Designing a minibinder for Diabrotica methylated-DNA--protein-cysteine methyltransferase

Target sequence: MSPNFIISKISNAEYKEKSPVSITYGKLETKYGKSVLAFLEKQICFVSFGDDFNSGIKVLQTNFPTADFTCDDSIATSKIHYFDPNTTEDIKLILKGTEFEIMVWEYLLQIKEGTTVPYEEVAKGIGKPTAVRAVANAIGKNNIAFFIPCHRVISKTGDPGKYGWGRDRKLKMLADENVFF

Starting binder sequence: SAREYLAELVFLLKEVGDKEAFDSFAESLGQDEEDPDAQAIFQLYKDFTEENPEASYDEVLEYIRERV

Co-folded model of the target and the binder:
Amino acid sequence: MSPNFIISKISNAEYKEKSPVSITYGKLETKYGKSVLAFLEKQICFVSFGDDFNSGIKVLQTNFPTADFTCDDSIATSKIHYFDPNTTEDIKLILKGTEFEIMVWEYLLQIKEGTTVPYEEVAKGIGKPTAVRAVANAIGKNNIAFFIPCHRVISKTGDPGKYGWGRDRKLKMLADENVFF
Amino acid sequence: SAREYLAELVFLLKEVGDKEAFDSFAESLGQDEEDPDAQAIFQLYKDFTEENPEASYDEVLEYIRERV
Repeated sequence: MSPNFIISKISNAEYKEKSPVSITYGKLETKYGKSVLAFLEKQICFVSFGDDFNSGIKVLQTNFPTADFTCDDSIATSKIHYFDPNTTEDIKLILKGTEFEIMVWEYLLQIKEGTTVPYEEVAKGIGKPTAVRAVANAIGKNNIAFFIPCHRVISKTGDPGKYGWGRDRKLKMLADENVFF
Repeated sequence: SAREYLAELVFLLKEVGDKEAFDSFAESLGQDEEDPDAQAIFQLYKDFTEENPEASYDEVLEYIRERV
């Protein structure tokens, strides 16, 4: 079963008005690679994966401009169990983006583990079946990898497609969810 | 197609009312160097907004609509 997500939202305008905000991040080794987990007001605001931590930290800094960053790896390592599919703990997320991006990301949260949907279904699901390119752009800007399951969105031809943190990571996430290509 | 991308711009501005998403989408079209329709829309957006920095989003949309 999927964990319970508790969702908060902050528009880019609200974020700018509150700046500087305090963001604590940590470095974490996961089965999907080196992850940077970041927290705003004790809520996950950013998750990355890669072959090194520094590129993830740079993306975090780009996506959350003007924040005061503090590194504390213990806050990230205490959450390693969040990546376990059997976790039942409430996971608090704060979504930062445009209104459209948040709308798309909230829809993605409804895509169940073990399933995939084409980009066109996401566009239809948010009430605009012709906005497929705008939806794909919003999906690619997802700040919270894995927990907002953009890896579950594929092409209408069945091709898993690209992934911001690497196609192989997308395939591994899907394989762990019993989706094979 | 250019008309499909224009329809998405109309949606973001008129139905969602999200000017920031409008800009983000238009800029993303410029990153797709192998899609001439995306490049055409991006170039119209860029040319007009650079020459008319105080133009309204309705004016930007109308400029693009007239040339697609």

Nothing here rests on measurement; every structure and every effect on binding is predicted.

Round 1. Q: True or false: L13Y weakens the starting design's predicted binding.
A: True, and by a lot. The binder's L13, in helix 1, has no lasting contact with the target, yet the tyrosine variant cannot be placed reliably. Contacts do not explain the loss. The starting design remains the current lead.

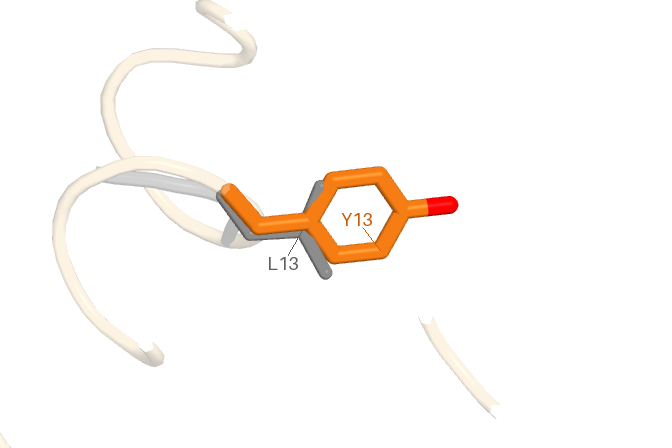
L13Y, with no target residue near enough to draw; close-ups show old side chains in gray, new ones in orange and target residues in blue. The close-ups each come from a single predicted structure, whose polar contacts are dashed; some don't hold up in repeat predictions, and the text doesn't count them.

Round 2. Q: Is F11Q+L12M a predicted improvement or a regression relative to the current lead?
A: A large regression, with no dependable binding position. In binder helix 1, F11 lies against the target's F100, K128 and A131, and L12 also meets F100. Polar glutamine and flexible methionine may cover this largely nonpolar patch less well, but their effects cannot be separated.

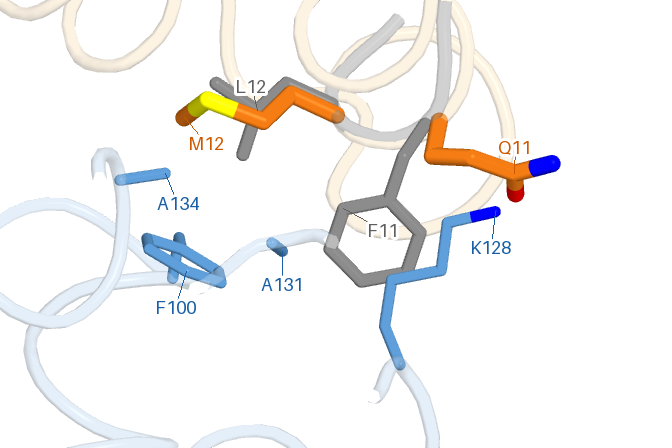
F11Q+L12M laid onto the earlier design's pose, with target F100, K128, A131 and A134.

Round 3. Q: If I introduce F25L+D32Y, does predicted binding go down?
A: Yes, it drops steeply, and the binder's placement becomes uncertain. Its F25, in helix 2, rests on the target's R133 and A134, while loop residue D32 forms a salt bridge with R133. Leucine stays hydrophobic, but tyrosine gives up the negative charge, a plausible though unisolated cause.

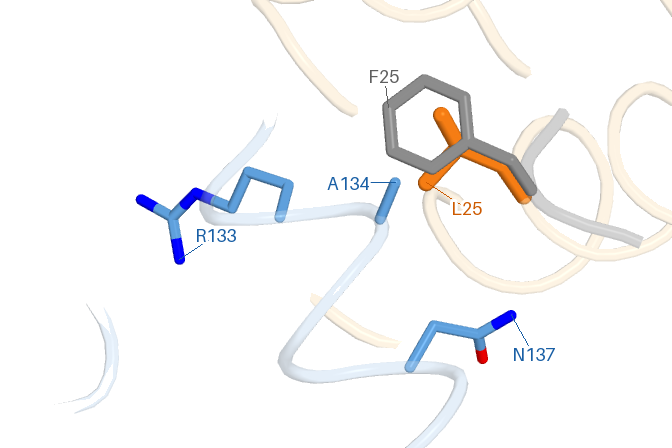
The F25L replacement, with target R133, A134 and N137.

Round 4. Q: Is modelled binding worse or better with F25M+R65E?
A: Better, and this variant becomes the current lead. The binder's M25 keeps the contact with target R133 and A134, and position 65, in helix 4, has no lasting target contact before or after. Binder S28 now hydrogen-bonds to R133 and N137 instead of simply leaning on N137, while Y5 loses its hydrogen bond to R133 and D35 its salt bridge. Flexible methionine may let helix 2 settle differently, but neither replacement can take the credit alone.

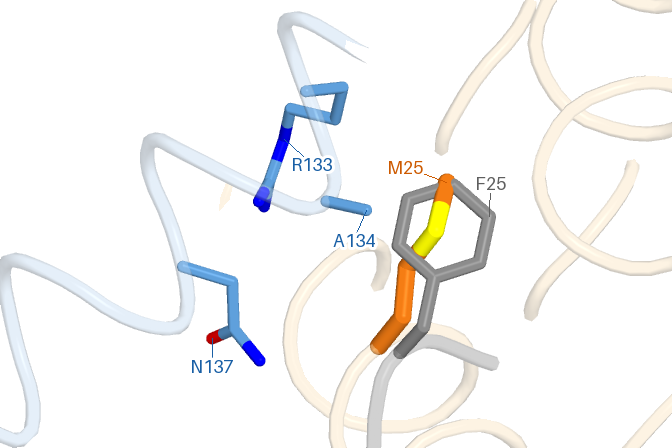
The F25M replacement, with target R133, A134 and N137.

Round 5. Q: Does A40R give better predicted affinity than the current lead has?
A: No, about equal affinity. Binder position 40, in helix 3, makes no persistent target contact as alanine or arginine, so the added charge probably has little to act on. The replacement is not kept.

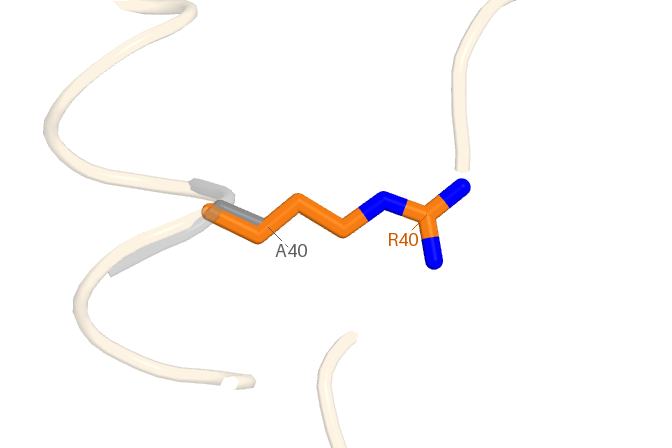
A40R, with no target residue within drawing range.

Round 6. Q: True or false: E8Q+L29R is predicted to make the binder weaker.
A: True, far weaker, with no trustworthy bound arrangement. The binder's E8, in helix 1, nestles against target T130, A131 and R133 and hydrogen-bonds to the backbone of R133 and A134. Its L29, in helix 2, touches R133. Neutral glutamine may be a poorer partner for backbone NH groups, and the new arginine may repel R133. Either could be responsible.

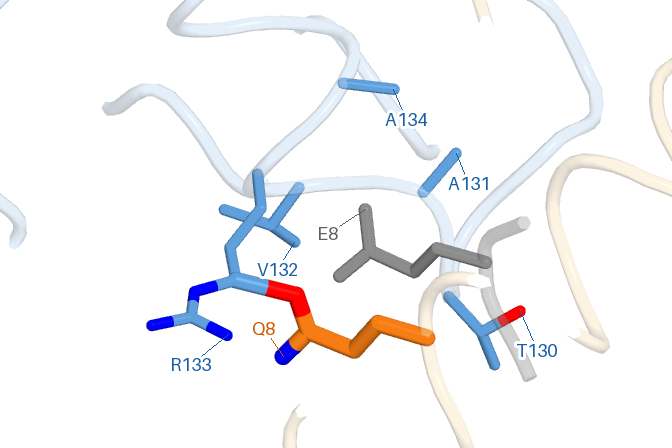
The E8Q replacement, with target T130, A131, V132, R133 and A134.

Round 7. Q: For predicted binding, is S28E an improvement or a regression?
A: A large regression. In binder helix 2, S28 hydrogen-bonds to target R133 and N137 through its side chain, and to R133 through its backbone. Glutamate merely rests against N137. The binder's Y5 hydrogen bond and D35 salt bridge to R133 return, but do not make up the loss. This spot seems to suit a small hydroxyl better than a long acid, despite the arginine nearby.

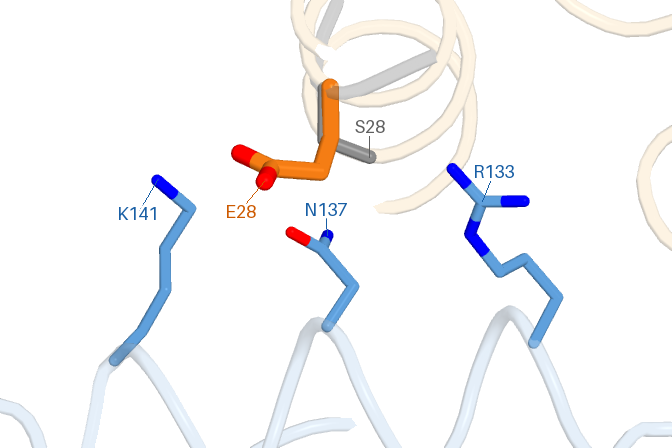
S28E, with target R133, N137 and K141.

Round 8. Q: If I introduce D32L, does modelled binding go down?
A: Yes, it falls sharply, and no convincing complex emerges. The binder's loop residue D32 forms a salt bridge with target R133, which leucine, though similar in size, cannot make. Since this is the only replacement, it suggests that the acid matters here.

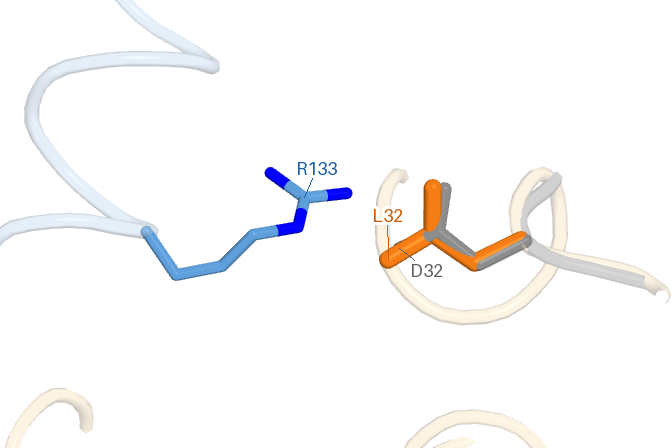
D32L laid onto the earlier design's pose, with target R133.

Round 9. Q: Is predicted binding worse or better with E8K+A21L?
A: Much worse, and where the binder sits becomes unclear. Lysine cannot accept hydrogen bonds from the target's R133 and A134 backbone as binder E8 does, and it brings positive charge toward R133. In binder helix 2, A21 lies against target F100, where leucine may be too bulky. Both are plausible causes.

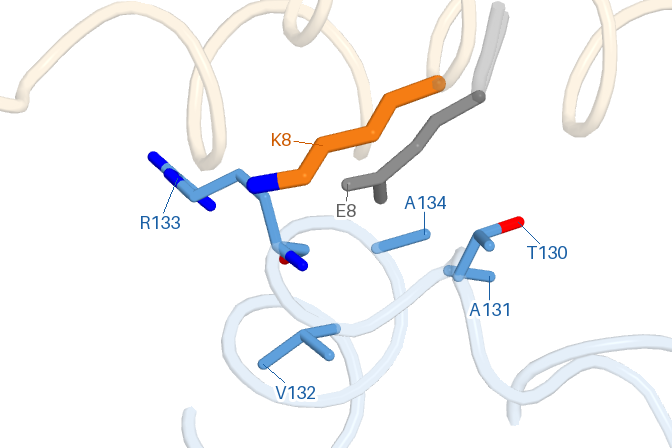
E8K laid onto the earlier design's pose, with target T130, A131, V132, R133 and A134.

Round 10. Q: Does E15M+D32P give better computed affinity than the current lead has?
A: No, far poorer affinity, without a reliable placement. The binder's E15, in helix 1, forms a salt bridge with target K128, as D32 does with R133. Both replacements remove the charge, and proline also constrains the loop. Since losing D32 alone is already damaging in round 8, the importance of E15 stays open.

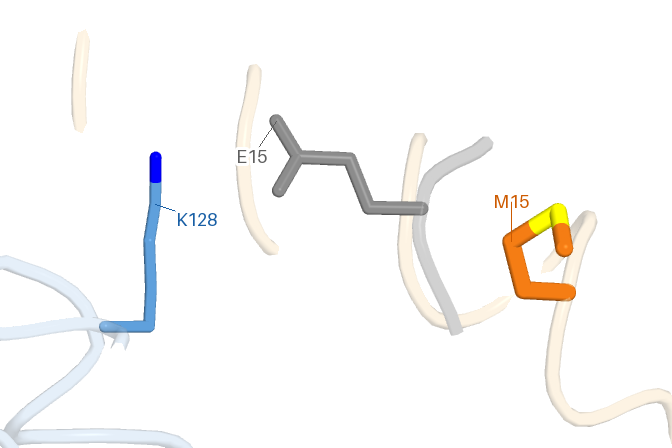
E15M laid onto the earlier design's pose, with target K128.

Round 11. Q: True or false: F11E+S28N weakens predicted binding.
A: True, severely, leaving the bound position unresolved. Glutamate at binder position 11 might pair with target K128, but it also puts charge where phenylalanine meets F100 and A131. Asparagine at 28 is polar but larger than serine, and may not reproduce its hydrogen bonds to target R133 and N137. The blame cannot be divided.

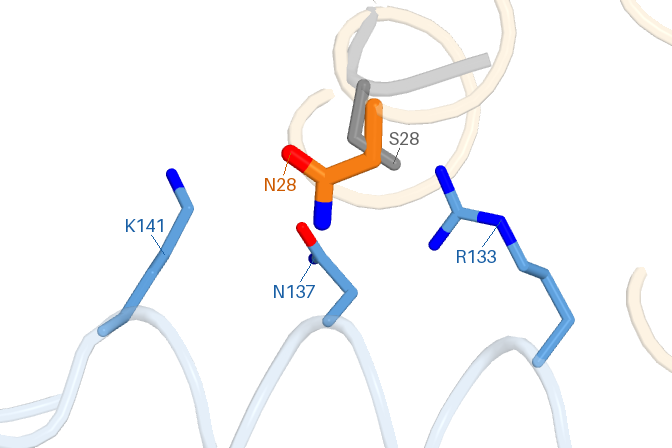
S28N laid onto the earlier design's pose, with target R133, N137 and K141.

Round 12. Q: Is L13Y+F22M a predicted improvement or a regression?
A: An improvement, and it becomes the current lead. Binder positions 13 and 22, in helices 1 and 2, have no lasting target contact before or after, so contacts offer no explanation. L13Y alone does badly in round 1. Perhaps methionine makes room for tyrosine within the binder, but F25M+R65E is also present now, and F22M is not tested alone.

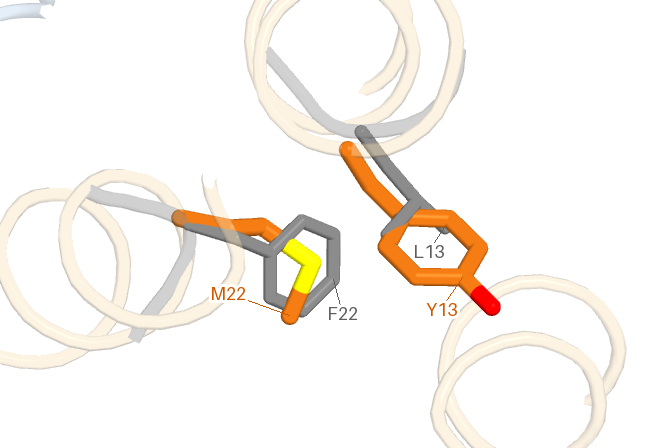
L13Y+F22M, with no target residue close enough to show.

Round 13. Q: If I introduce E8D+D18A, does predicted binding go down?
A: Yes, a long way, and the model finds no dependable fit. Aspartate keeps the charge of binder E8 but is one carbon shorter, and may not reach the backbone of target R133 and A134. Binder D18, in the loop after helix 1, hydrogen-bonds to target T98 and the backbone of E99 and F100, which an alanine side chain cannot do. Either loss might suffice.

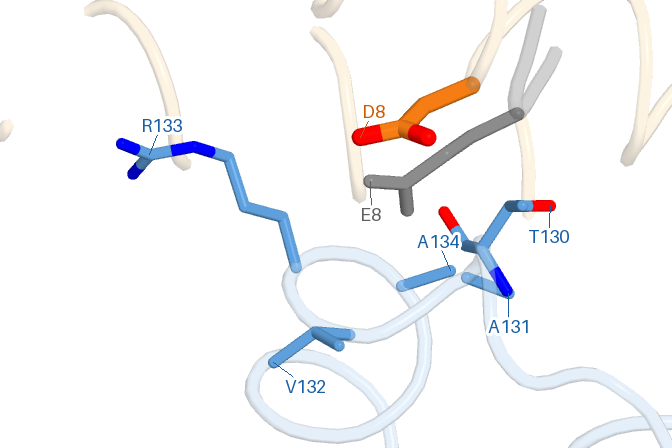
The E8D replacement, with target T130, A131, V132, R133 and A134.

Round 14. Q: Is computed binding worse or better with E8P+S28G?
A: Far worse, with no credible docking position. The binder loses the E8 carboxylate that holds the target's R133 and A134 backbone, and the S28 hydroxyl that reaches R133 and N137. Proline and glycine also tend to destabilize helices, so the binder's fold may suffer along with its contacts.

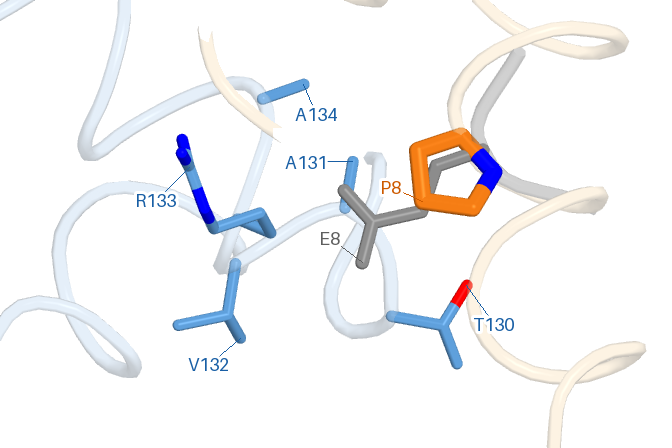
E8P laid onto the earlier design's pose, with target T130, A131, V132, R133 and A134.

Round 15. Q: Does D18Y+S24A give better predicted affinity than the current lead has?
A: No, much poorer affinity, and an uncertain placement. Bulky tyrosine is unlikely to copy the hydrogen bonds from binder D18 to target T98, E99 and F100. In binder helix 2, alanine removes the S24 hydroxyl that bonds to target N137. As in round 13, D18 changes with a partner, so its own share is unknown.

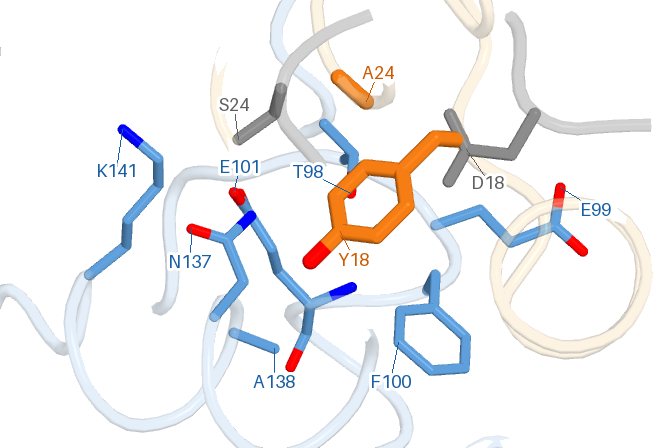
D18Y+S24A laid onto the earlier design's pose, with target T98, E99, F100, E101, N137, A138 and K141.

Round 16. Q: True or false: F11I makes the binder weaker in the prediction.
A: False, it becomes stronger, and this variant is now the current lead. The binder's F11 lies against target F100, K128 and A131, whereas isoleucine only grazes K128 and T130. Less contact does not readily explain a gain. The ring is evidently dispensable, and a smaller hydrophobic side chain may let its neighbours settle better.

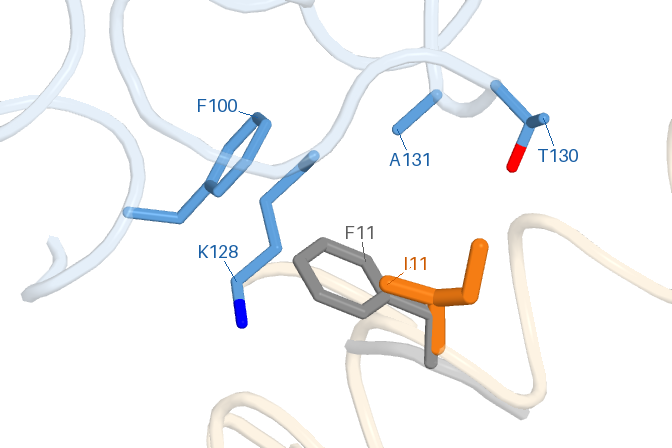
F11I, with target F100, K128, T130 and A131.

Round 17. Q: Is I11L+A21K an improvement or a regression in modelled binding?
A: A large regression, with no well-defined complex. Leucine is a mild change at binder position 11, which only brushes the target. Lysine at 21 puts a long, charged side chain where alanine meets target F100. Crowding there would also fit round 9, but both rounds include a second replacement.

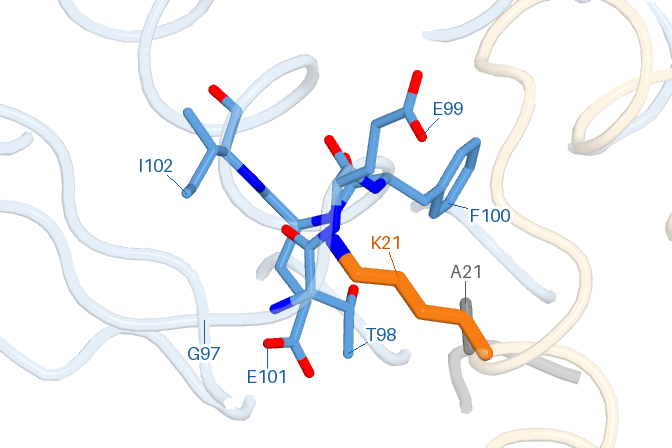
A21K laid onto the earlier design's pose, with target G97, T98, E99, F100, E101 and I102.

Round 18. Q: If I introduce E8L+L12K, does predicted binding go down?
A: Yes, it drops heavily, and the binder cannot be positioned with confidence. Leucine lacks the carboxylate with which binder E8 bonds to the target's R133 and A134 backbone. Lysine brings charge to the nonpolar spot where binder L12 meets target F100 and A134. Each probably suits its site poorly, though neither is isolated.

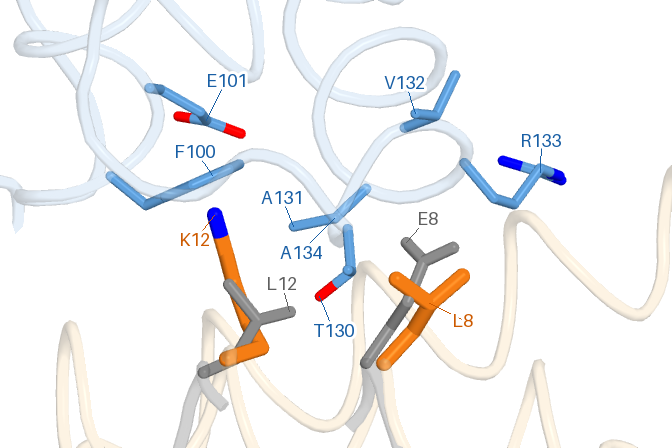
E8L+L12K laid onto the earlier design's pose, with target F100, E101, T130, A131, V132, R133 and A134.

The best design overall comes from round 16 and carries F11I+L13Y+F22M+F25M+R65E. It is predicted to bind far better than the starting design, with a confidently modelled interface.

Final binder sequence: SAREYLAELVILYKEVGDKEAMDSMAESLGQDEEDPDAQAIFQLYKDFTEENPEASYDEVLEYIEERV

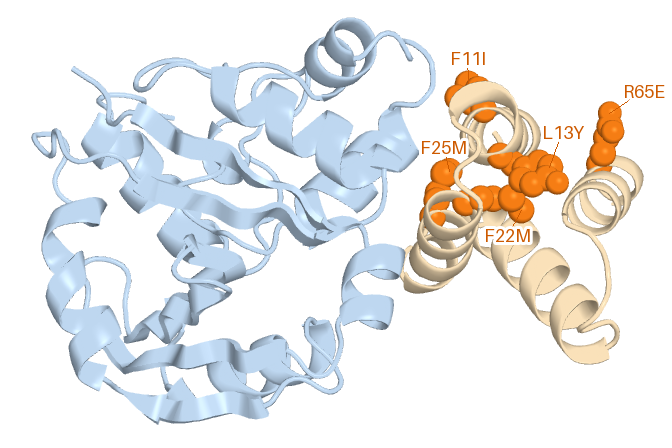
The whole final complex, with the target pale blue, the binder pale orange and side chains that differ from the start as orange spheres.

The predictions favor a binder that surrounds the target's R133. The clearest evidence, from single replacements, supports an acid at binder position 32 for the salt bridge and a small serine at 28 for hydrogen bonds to R133 and N137. Binder Y5, M25 and L29 add nonpolar contact with that arginine. Glutamate appears to suit position 8, where it reaches the backbone of target R133 and A134, although every replacement there comes paired with another.

Around the target's F100, the predictions favor hydrophobic binder residues L12 and V16, a small A21, and aspartate at 18 to bond with T98 and the backbone of E99 and F100. Binder E15 pairs with target K128, and S24 with N137. These preferences rest on modelled contacts and paired replacements, so they are less certain. Position 11 does better with isoleucine than phenylalanine, and Y13 with M22 is favored as a pair, away from the interface.

The changes to avoid, on these predictions, are removing the acids at binder positions 8, 18 and 32, enlarging 21 or 28, and placing charge against the target's F100.